# Substitutions in a minibinder against an SIS domain-containing protein

The target was an SIS domain-containing protein: MNPSAHRRRIMKALDQLQRDFGAFFPTGHMVVAFHQAEDAHRVVHELEAMMHRPPDVLEVAPEDMAAFAERNLHEAGFIANLGTSLSTVQAFLDAARAGATFLILPTPNQQMAEHVSQAIHHVPFMLAERYHRMVIETVH

The starting binder: SKDDEFILRLFLDNGRHIRRLIRLYKRKVRRSGGADRRTHRKQLADIRAYYRSLRKLITGSRRKIRRERAAQ

Modelled complex:
Amino acid sequence: MNPSAHRRRIMKALDQLQRDFGAFFPTGHMVVAFHQAEDAHRVVHELEAMMHRPPDVLEVAPEDMAAFAERNLHEAGFIANLGTSLSTVQAFLDAARAGATFLILPTPNQQMAEHVSQAIHHVPFMLAERYHRMVIETVH
Amino acid sequence: SKDDEFILRLFLDNGRHIRRLIRLYKRKVRRSGGADRRTHRKQLADIRAYYRSLRKLITGSRRKIRRERAAQ
């Protein structure tokens, strides 16, 4: 696959995730940033082992997340400023500019959120944000 | 559940923040005129609509917690 087609597919996948008031707001997902792509891949492998199937994950390279976050911040309307959604997207942009690899993982229930939380705590991660309706939970 | 109570707390914290913004934008409307006042009125209307959606979630969350406690 050529780089332009791959990037277009990733940007389309990001655009299909939910937005609230113009801001990126993937309700029912956790977004996690890693210093090293290897650590992100370890998390995916651990989740696959826990679930006995491949996790439904979107892996986003630093340059793709930076481009997406820049666009989202530019296009966001006034209402996106009402919660923490834009400051969270700004944090994604900052991490992406520092070279972070991102995972976007479904957390539709507490059990899945606990599995994801367990896996990410086995490696260093930069940030982890779980999206609920209208609110964002920072995972420490 | 403990998780439902935690999420309700997040909603309530957000609600307090939004109420502060409503007060702020009421002042902005009062202190502005012309095109700026029209902009601030639209912003205030948007904040109020956001707050109404949040209140629905708070009400639903409280009902869910009450049902869970009654079932225990």

All structures here were modeled, so read each effect on binding as a prediction rather than a measurement.

## Trial 1: L10F

The L10F variant was predicted to bind more weakly than the starting design. In binder helix 1, Leu10 lay against target Val135 and Glu137, whereas Phe10 kept only Val135. The binder shifted, gaining polar contacts near its N-terminus but losing those made by its Ile7 and Phe11, so the ring probably fit poorly.

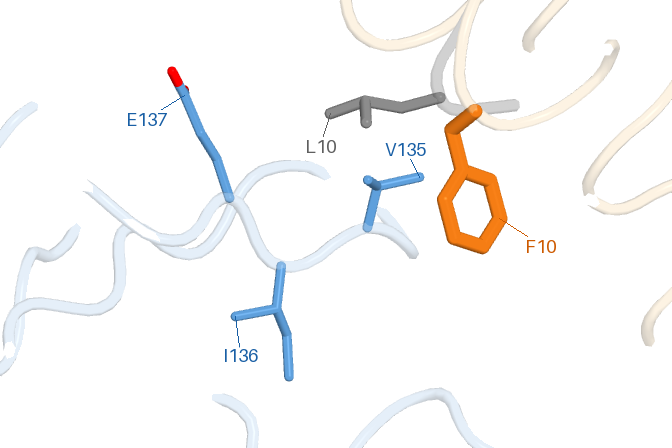
L10F, with the old side chain gray, the new one orange, and target Val135, Ile136 and Glu137 blue. Only one of the repeated predictions is pictured each time, with dashes for its possible hydrogen bonds; some don't hold up in repeat predictions, and the text doesn't count them.

## Trial 2: Q43W/I47M

With Q43W/I47M, the modeled interaction lost strength against the starting design. Both helix 2 positions still touched target Phe78, and Met47 kept the contact with target Leu82. The contacts did not explain the loss, and neither substitution could be singled out.

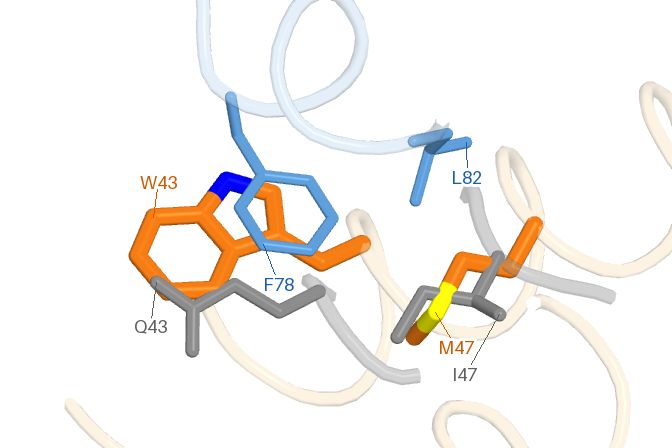
Q43W/I47M beside target Phe78 and Leu82.

## Trial 3: D3S/Y25F

In the models, D3S/Y25F bound about as favorably as the starting design. Binder Ser3 removed a negative charge near target Glu114 but only grazed target Gln110, possibly an even trade. Binder Phe25 still met target Phe78, suggesting that the tyrosine hydroxyl was dispensable. Neither substitution was kept.

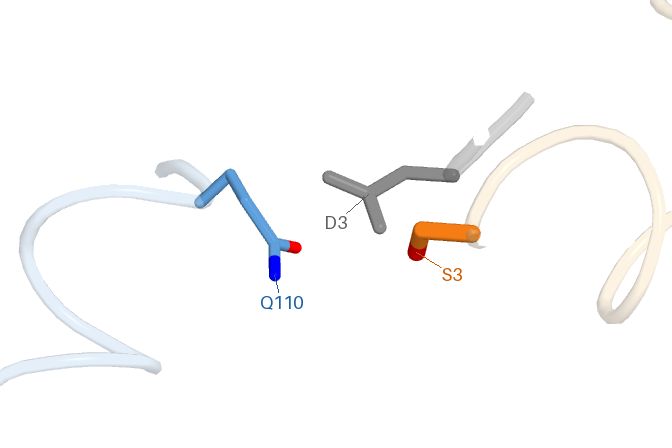
D3S beside target Gln110.

## Trial 4: Y25V/L57D

Following Y25V/L57D, predicted binding was far worse than for the starting design, and the binder could not be placed reliably. Its Tyr25 had covered target Phe78, and its Leu57 had rested against target Arg133 and Met134. Either change could have removed important nonpolar packing.

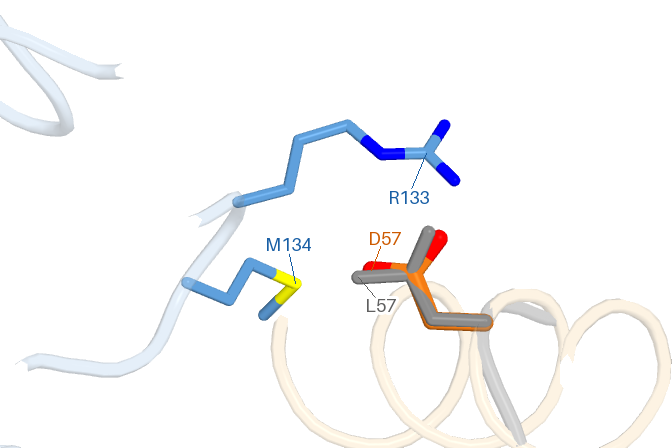
L57D laid onto the earlier design's pose, by target Arg133 and Met134.

## Trial 5: Q43I

Q43I versus the starting design came out weaker in the prediction. Binder Ile43 still reached target Phe78, but binder Asp3, Asp46 and Ile47 lost target Gln110, Ile79 and Phe78, respectively. The beta-branched side chain may have disturbed how helix 2 sat.

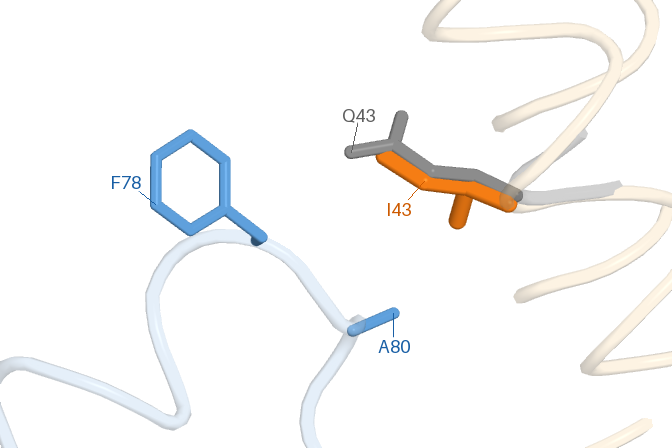
Q43I near target Phe78 and Ala80, with the old binder laid onto the new pose.

## Trial 6: D3N/L57K

The computed interaction of D3N/L57K lost a great deal of strength against the starting design, and no dependable pose emerged. Lysine in place of binder Leu57 would have put a positive charge beside target Arg133, a plausible cause, though D3N could have contributed.

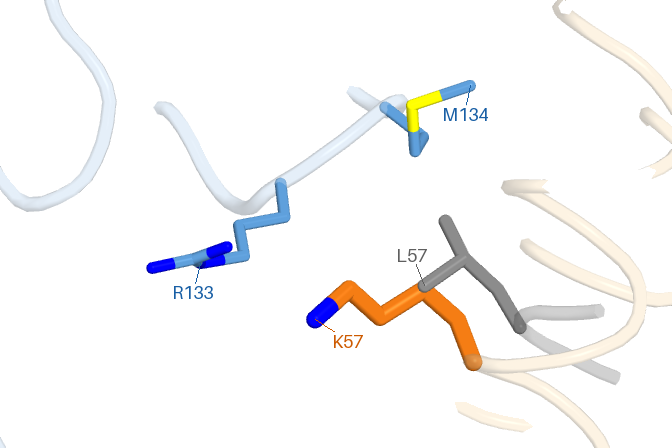
L57K with target Arg133 and Met134.

## Trial 7: D3E/D46T

In the modeled complex, D3E/D46T bound more favorably than the starting design and became the best design so far. Binder Glu3, longer than aspartate, hydrogen-bonded to target Gln110, formed a salt bridge with target Arg130 and no longer sat near target Glu114. Binder Thr46 touched target Phe78 as well as Ile79. Nearby, the binder's packing moved partly from target Leu82 toward Ile79. Either substitution could have supplied the gain.

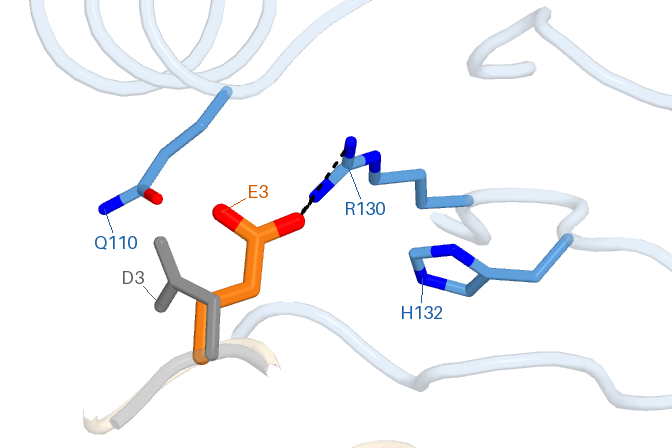
D3E with target Gln110, Arg130 and His132.

## Trial 8: Q43I

After Q43I on this new background, the target was expected to be bound far worse than by the best design so far. Binder Ile43 retained target Phe78, but binder Thr46 lost it and binder Ile47 lost target Ile79. Again, isoleucine seemed to unsettle its helix neighbors.

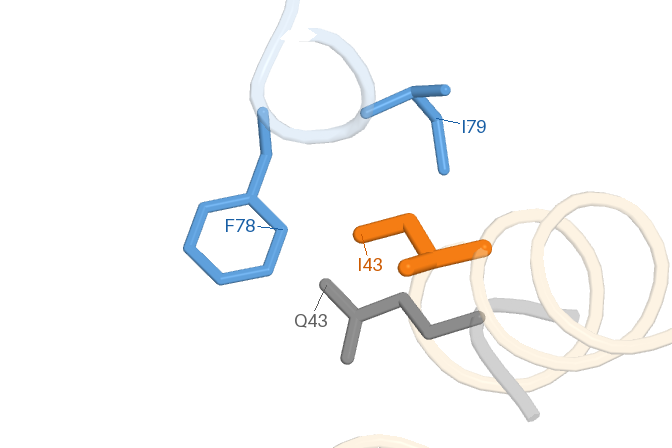
Q43I beside target Phe78 and Ile79.

## Trial 9: N14H/T46D

Against the best design so far, N14H/T46D was predicted to bind tighter, and it was carried forward. Binder Asn14, originally hydrogen-bonded to the backbone of target Met134, by now only brushed that residue and Val135. His14 settled against target Val135. Binder position 46 returned to aspartate, keeping target Ile79 but losing Phe78, and binder Glu3 lost its hydrogen bond. The histidine ring's packing may have outweighed these losses, but N14H was never tested alone.

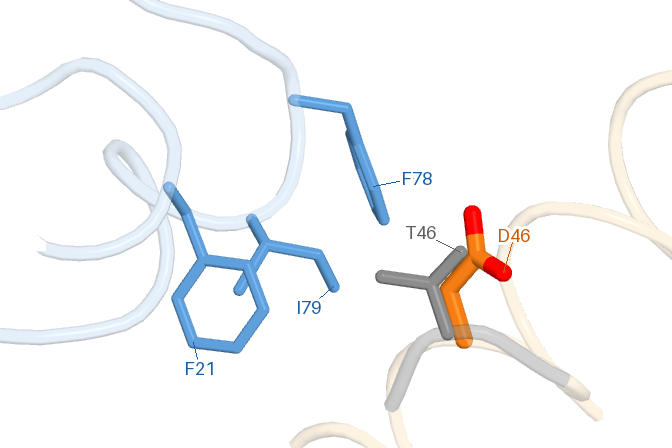
T46D with target Phe21, Phe78 and Ile79.

## Trial 10: Q43E/L54F

The predicted interaction of Q43E/L54F was much weaker than that of the best design so far. Binder Glu43 stayed on target Phe78. Binder Phe54 reached target Val135 as well as Met134, while binder Ser53 lost Met134. A charge against an aromatic ring, crowding around the methionine, or both might have been responsible.

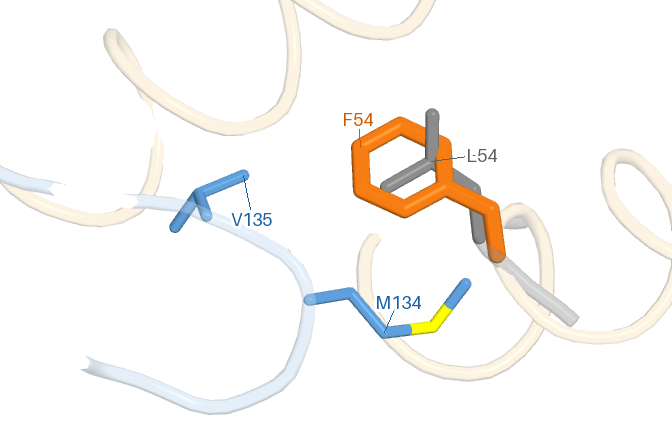
L54F with target Met134 and Val135.

## Trial 11: F6K

In the models, F6K bound more favorably than the best design so far and replaced it. Binder Phe6 had leaned on target Glu137 without complementing its charge. Lys6 preserved that contact and added a salt bridge, which apparently outweighed having the positive target Arg130 nearby.

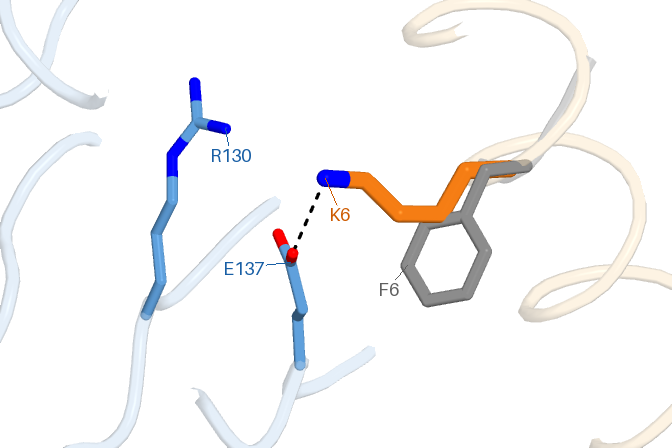
F6K with target Arg130 and Glu137.

## Trial 12: L54W

Following L54W, computed binding was worse than for the best design so far. Binder Trp54 met target Met134 as leucine had, and binder Tyr25 gained target Leu82. No lost contact explained the result, though the indole may have been too bulky.

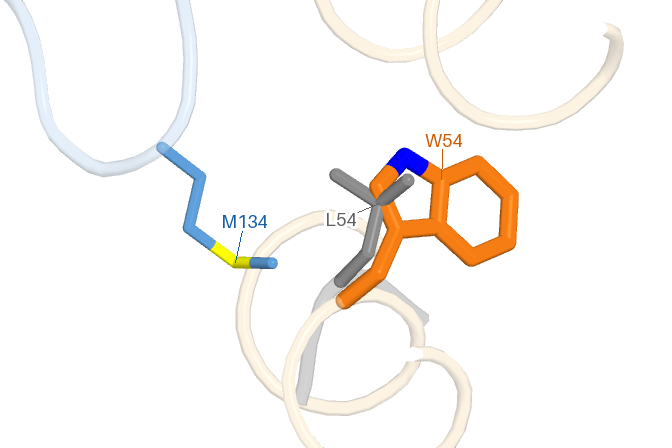
L54W beside target Met134.

## Trial 13: E3D

E3D and the best design so far were predicted to bind about the same, so binder Glu3 stayed. Aspartate kept the contact with target Gln110 and the salt bridge to Arg130, although it sat near target Glu137. On this background, either acid seemed to serve.

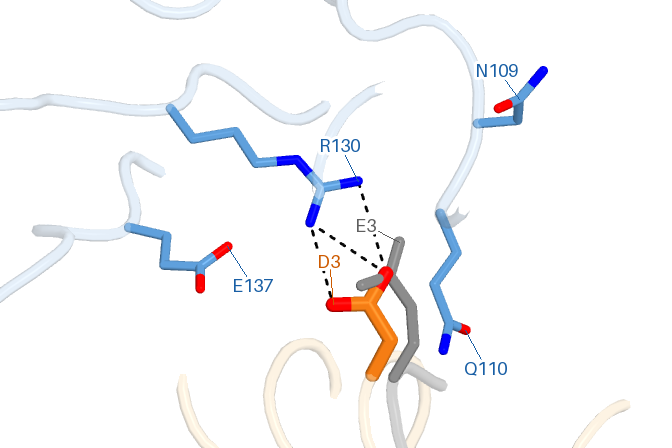
E3D with target Asn109, Gln110, Arg130 and Glu137.

## Trial 14: D46L/I47N

With D46L/I47N, the modeled interaction fell far below that of the best design so far, and the binder's placement was uncertain. Binder Asp46 had touched target Ile79, and binder Ile47 had spanned target Phe78 and Leu82. A polar asparagine probably suited this greasy patch poorly, but its effect could not be separated from that of D46L.

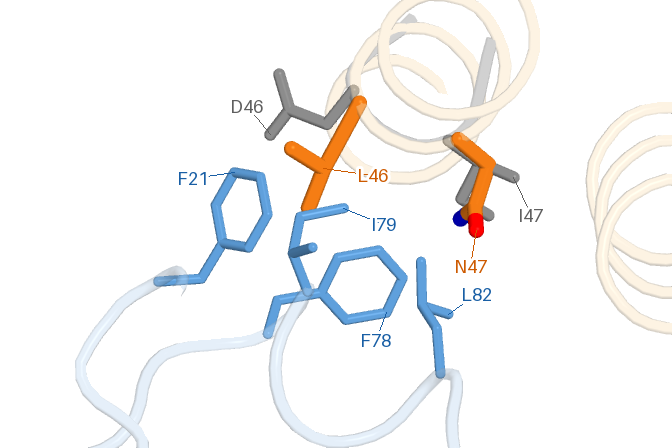
D46L/I47N laid onto the earlier design's pose, by target Phe21, Phe78, Ile79 and Leu82.

## Trial 15: I18L

In the modeled complex, I18L bound about as favorably as the best design so far and was not kept. Binder Ile18 only skimmed target Leu82, and Leu18 made no lasting contact, so there was probably little to lose.

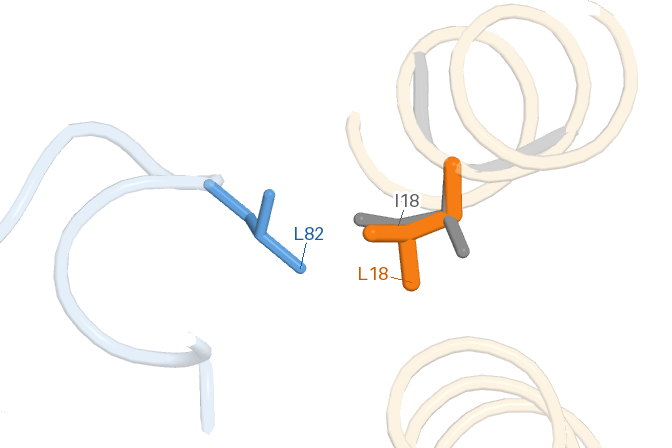
I18L near target Leu82.

## Trial 16: D46P/L54Y

After D46P/L54Y, expected binding was far worse than for the best design so far. Binder Tyr54 stayed against target Met134 and even hydrogen-bonded to its backbone. Binder Pro46 still touched target Ile79, but binder Tyr50 no longer did. Proline may have distorted helix 2, and the larger ring at position 54 may also have hurt.

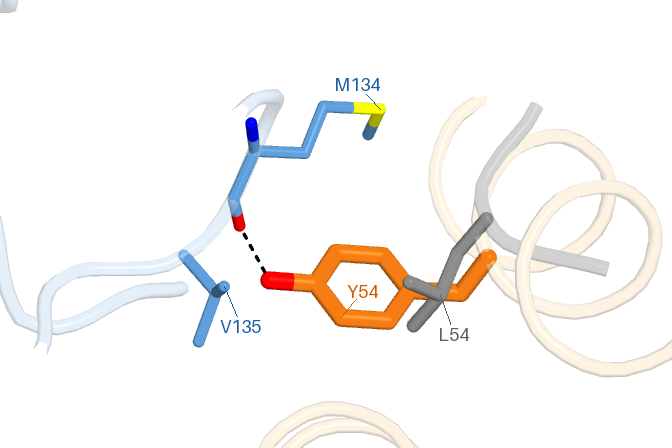
L54Y with target Met134 and Val135.

## Trial 17: L21V/L54Y

L21V/L54Y versus the best design so far came out far weaker in the prediction. Binder Val21 kept target Leu82, and binder Tyr54 touched target Met134 and Val135, while binder His14 lost Val135. This fit the idea that aromatics crowd position 54, though shortening binder Leu21 could also have mattered.

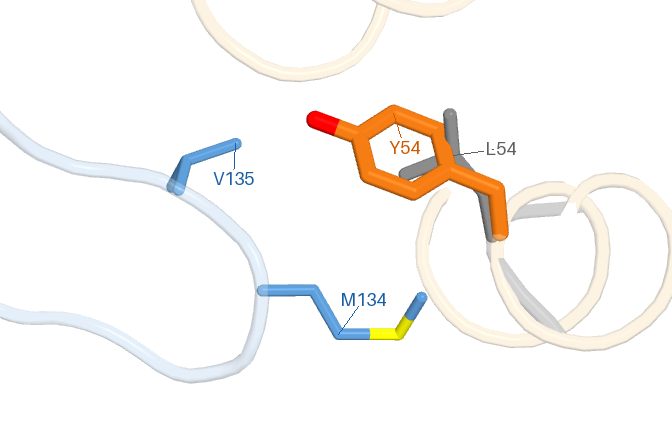
L54Y beside target Met134 and Val135.

## Trial 18: E3D/S53E

The computed interaction of E3D/S53E roughly kept the strength of the best design so far, which stayed in place. Binder Asp3 again retained target Gln110 and Arg130 while lying near Glu137. Binder Glu53 touched target Met134 as serine had, with no salt bridge for its new charge.

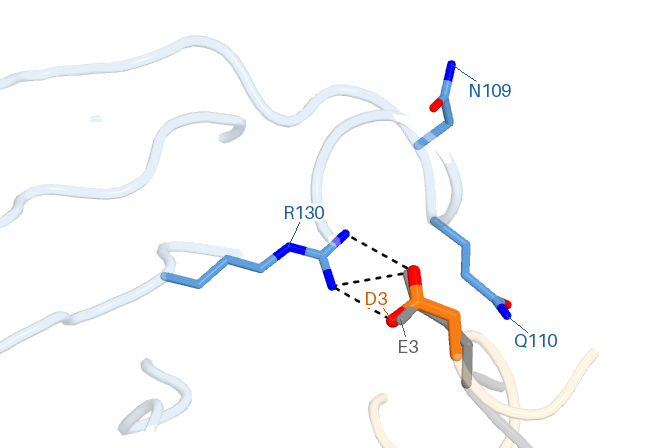
E3D with target Asn109, Gln110 and Arg130.

## Trial 19: H40Y/S53E

In the models, H40Y/S53E bound about as favorably as the best design so far and was not adopted. Neither histidine nor tyrosine at binder position 40 engaged the target consistently. Binder Glu53 kept target Met134, and binder Tyr50 lost target Ile79 at no evident net cost.

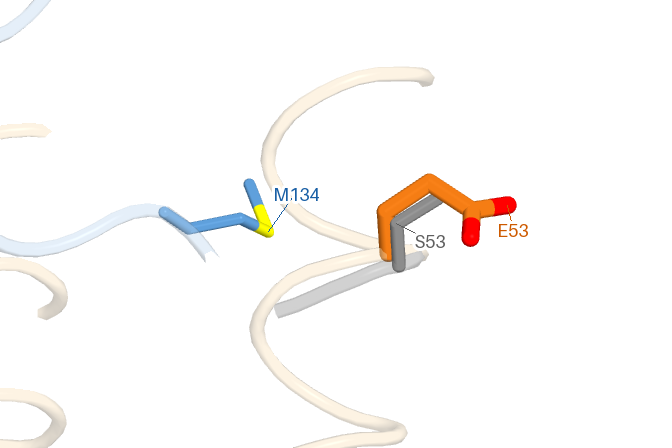
S53E beside target Met134.

## The final design and what the target wants

The best design overall came from trial 11 and carried D3E/F6K/N14H, with far better predicted binding than the start and a confidently modeled interface: SKEDEKILRLFLDHGRHIRRLIRLYKRKVRRSGGADRRTHRKQLADIRAYYRSLRKLITGSRRKIRRERAAQ

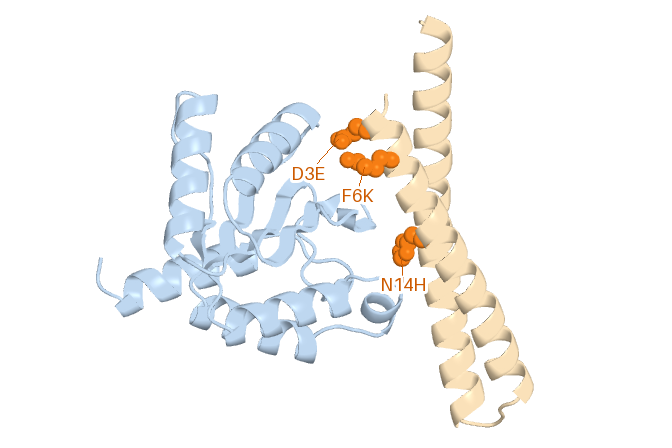
The final complex, with the target pale blue, the binder pale orange and the side chains changed from the start as orange spheres.

On binder helix 1, the predictions favored complementary charges: an acid at position 3 for target Arg130 and Gln110, and lysine at 6 for target Glu137. Binder Leu10, Phe11 and His14 covered target Val135, with binder Ile7 on target His132 and binder His17 hydrogen-bonded to the backbone of target Leu82.

Elsewhere, they favored keeping the original packing. Binder Leu21, Tyr25, Gln43, Asp46, Ile47 and Tyr50 enclosed the target's hydrophobic Phe78, Ile79 and Leu82, while binder Tyr50, Leu54 and Leu57 surrounded target Met134. The changes tried at binder positions 18, 40 and 53 made little difference.

The models disfavored aromatics at binder positions 10 and 54, and isoleucine at 43. On evidence from paired substitutions only, they also argued against a charge at 57, a polar residue at 47 and proline at 46.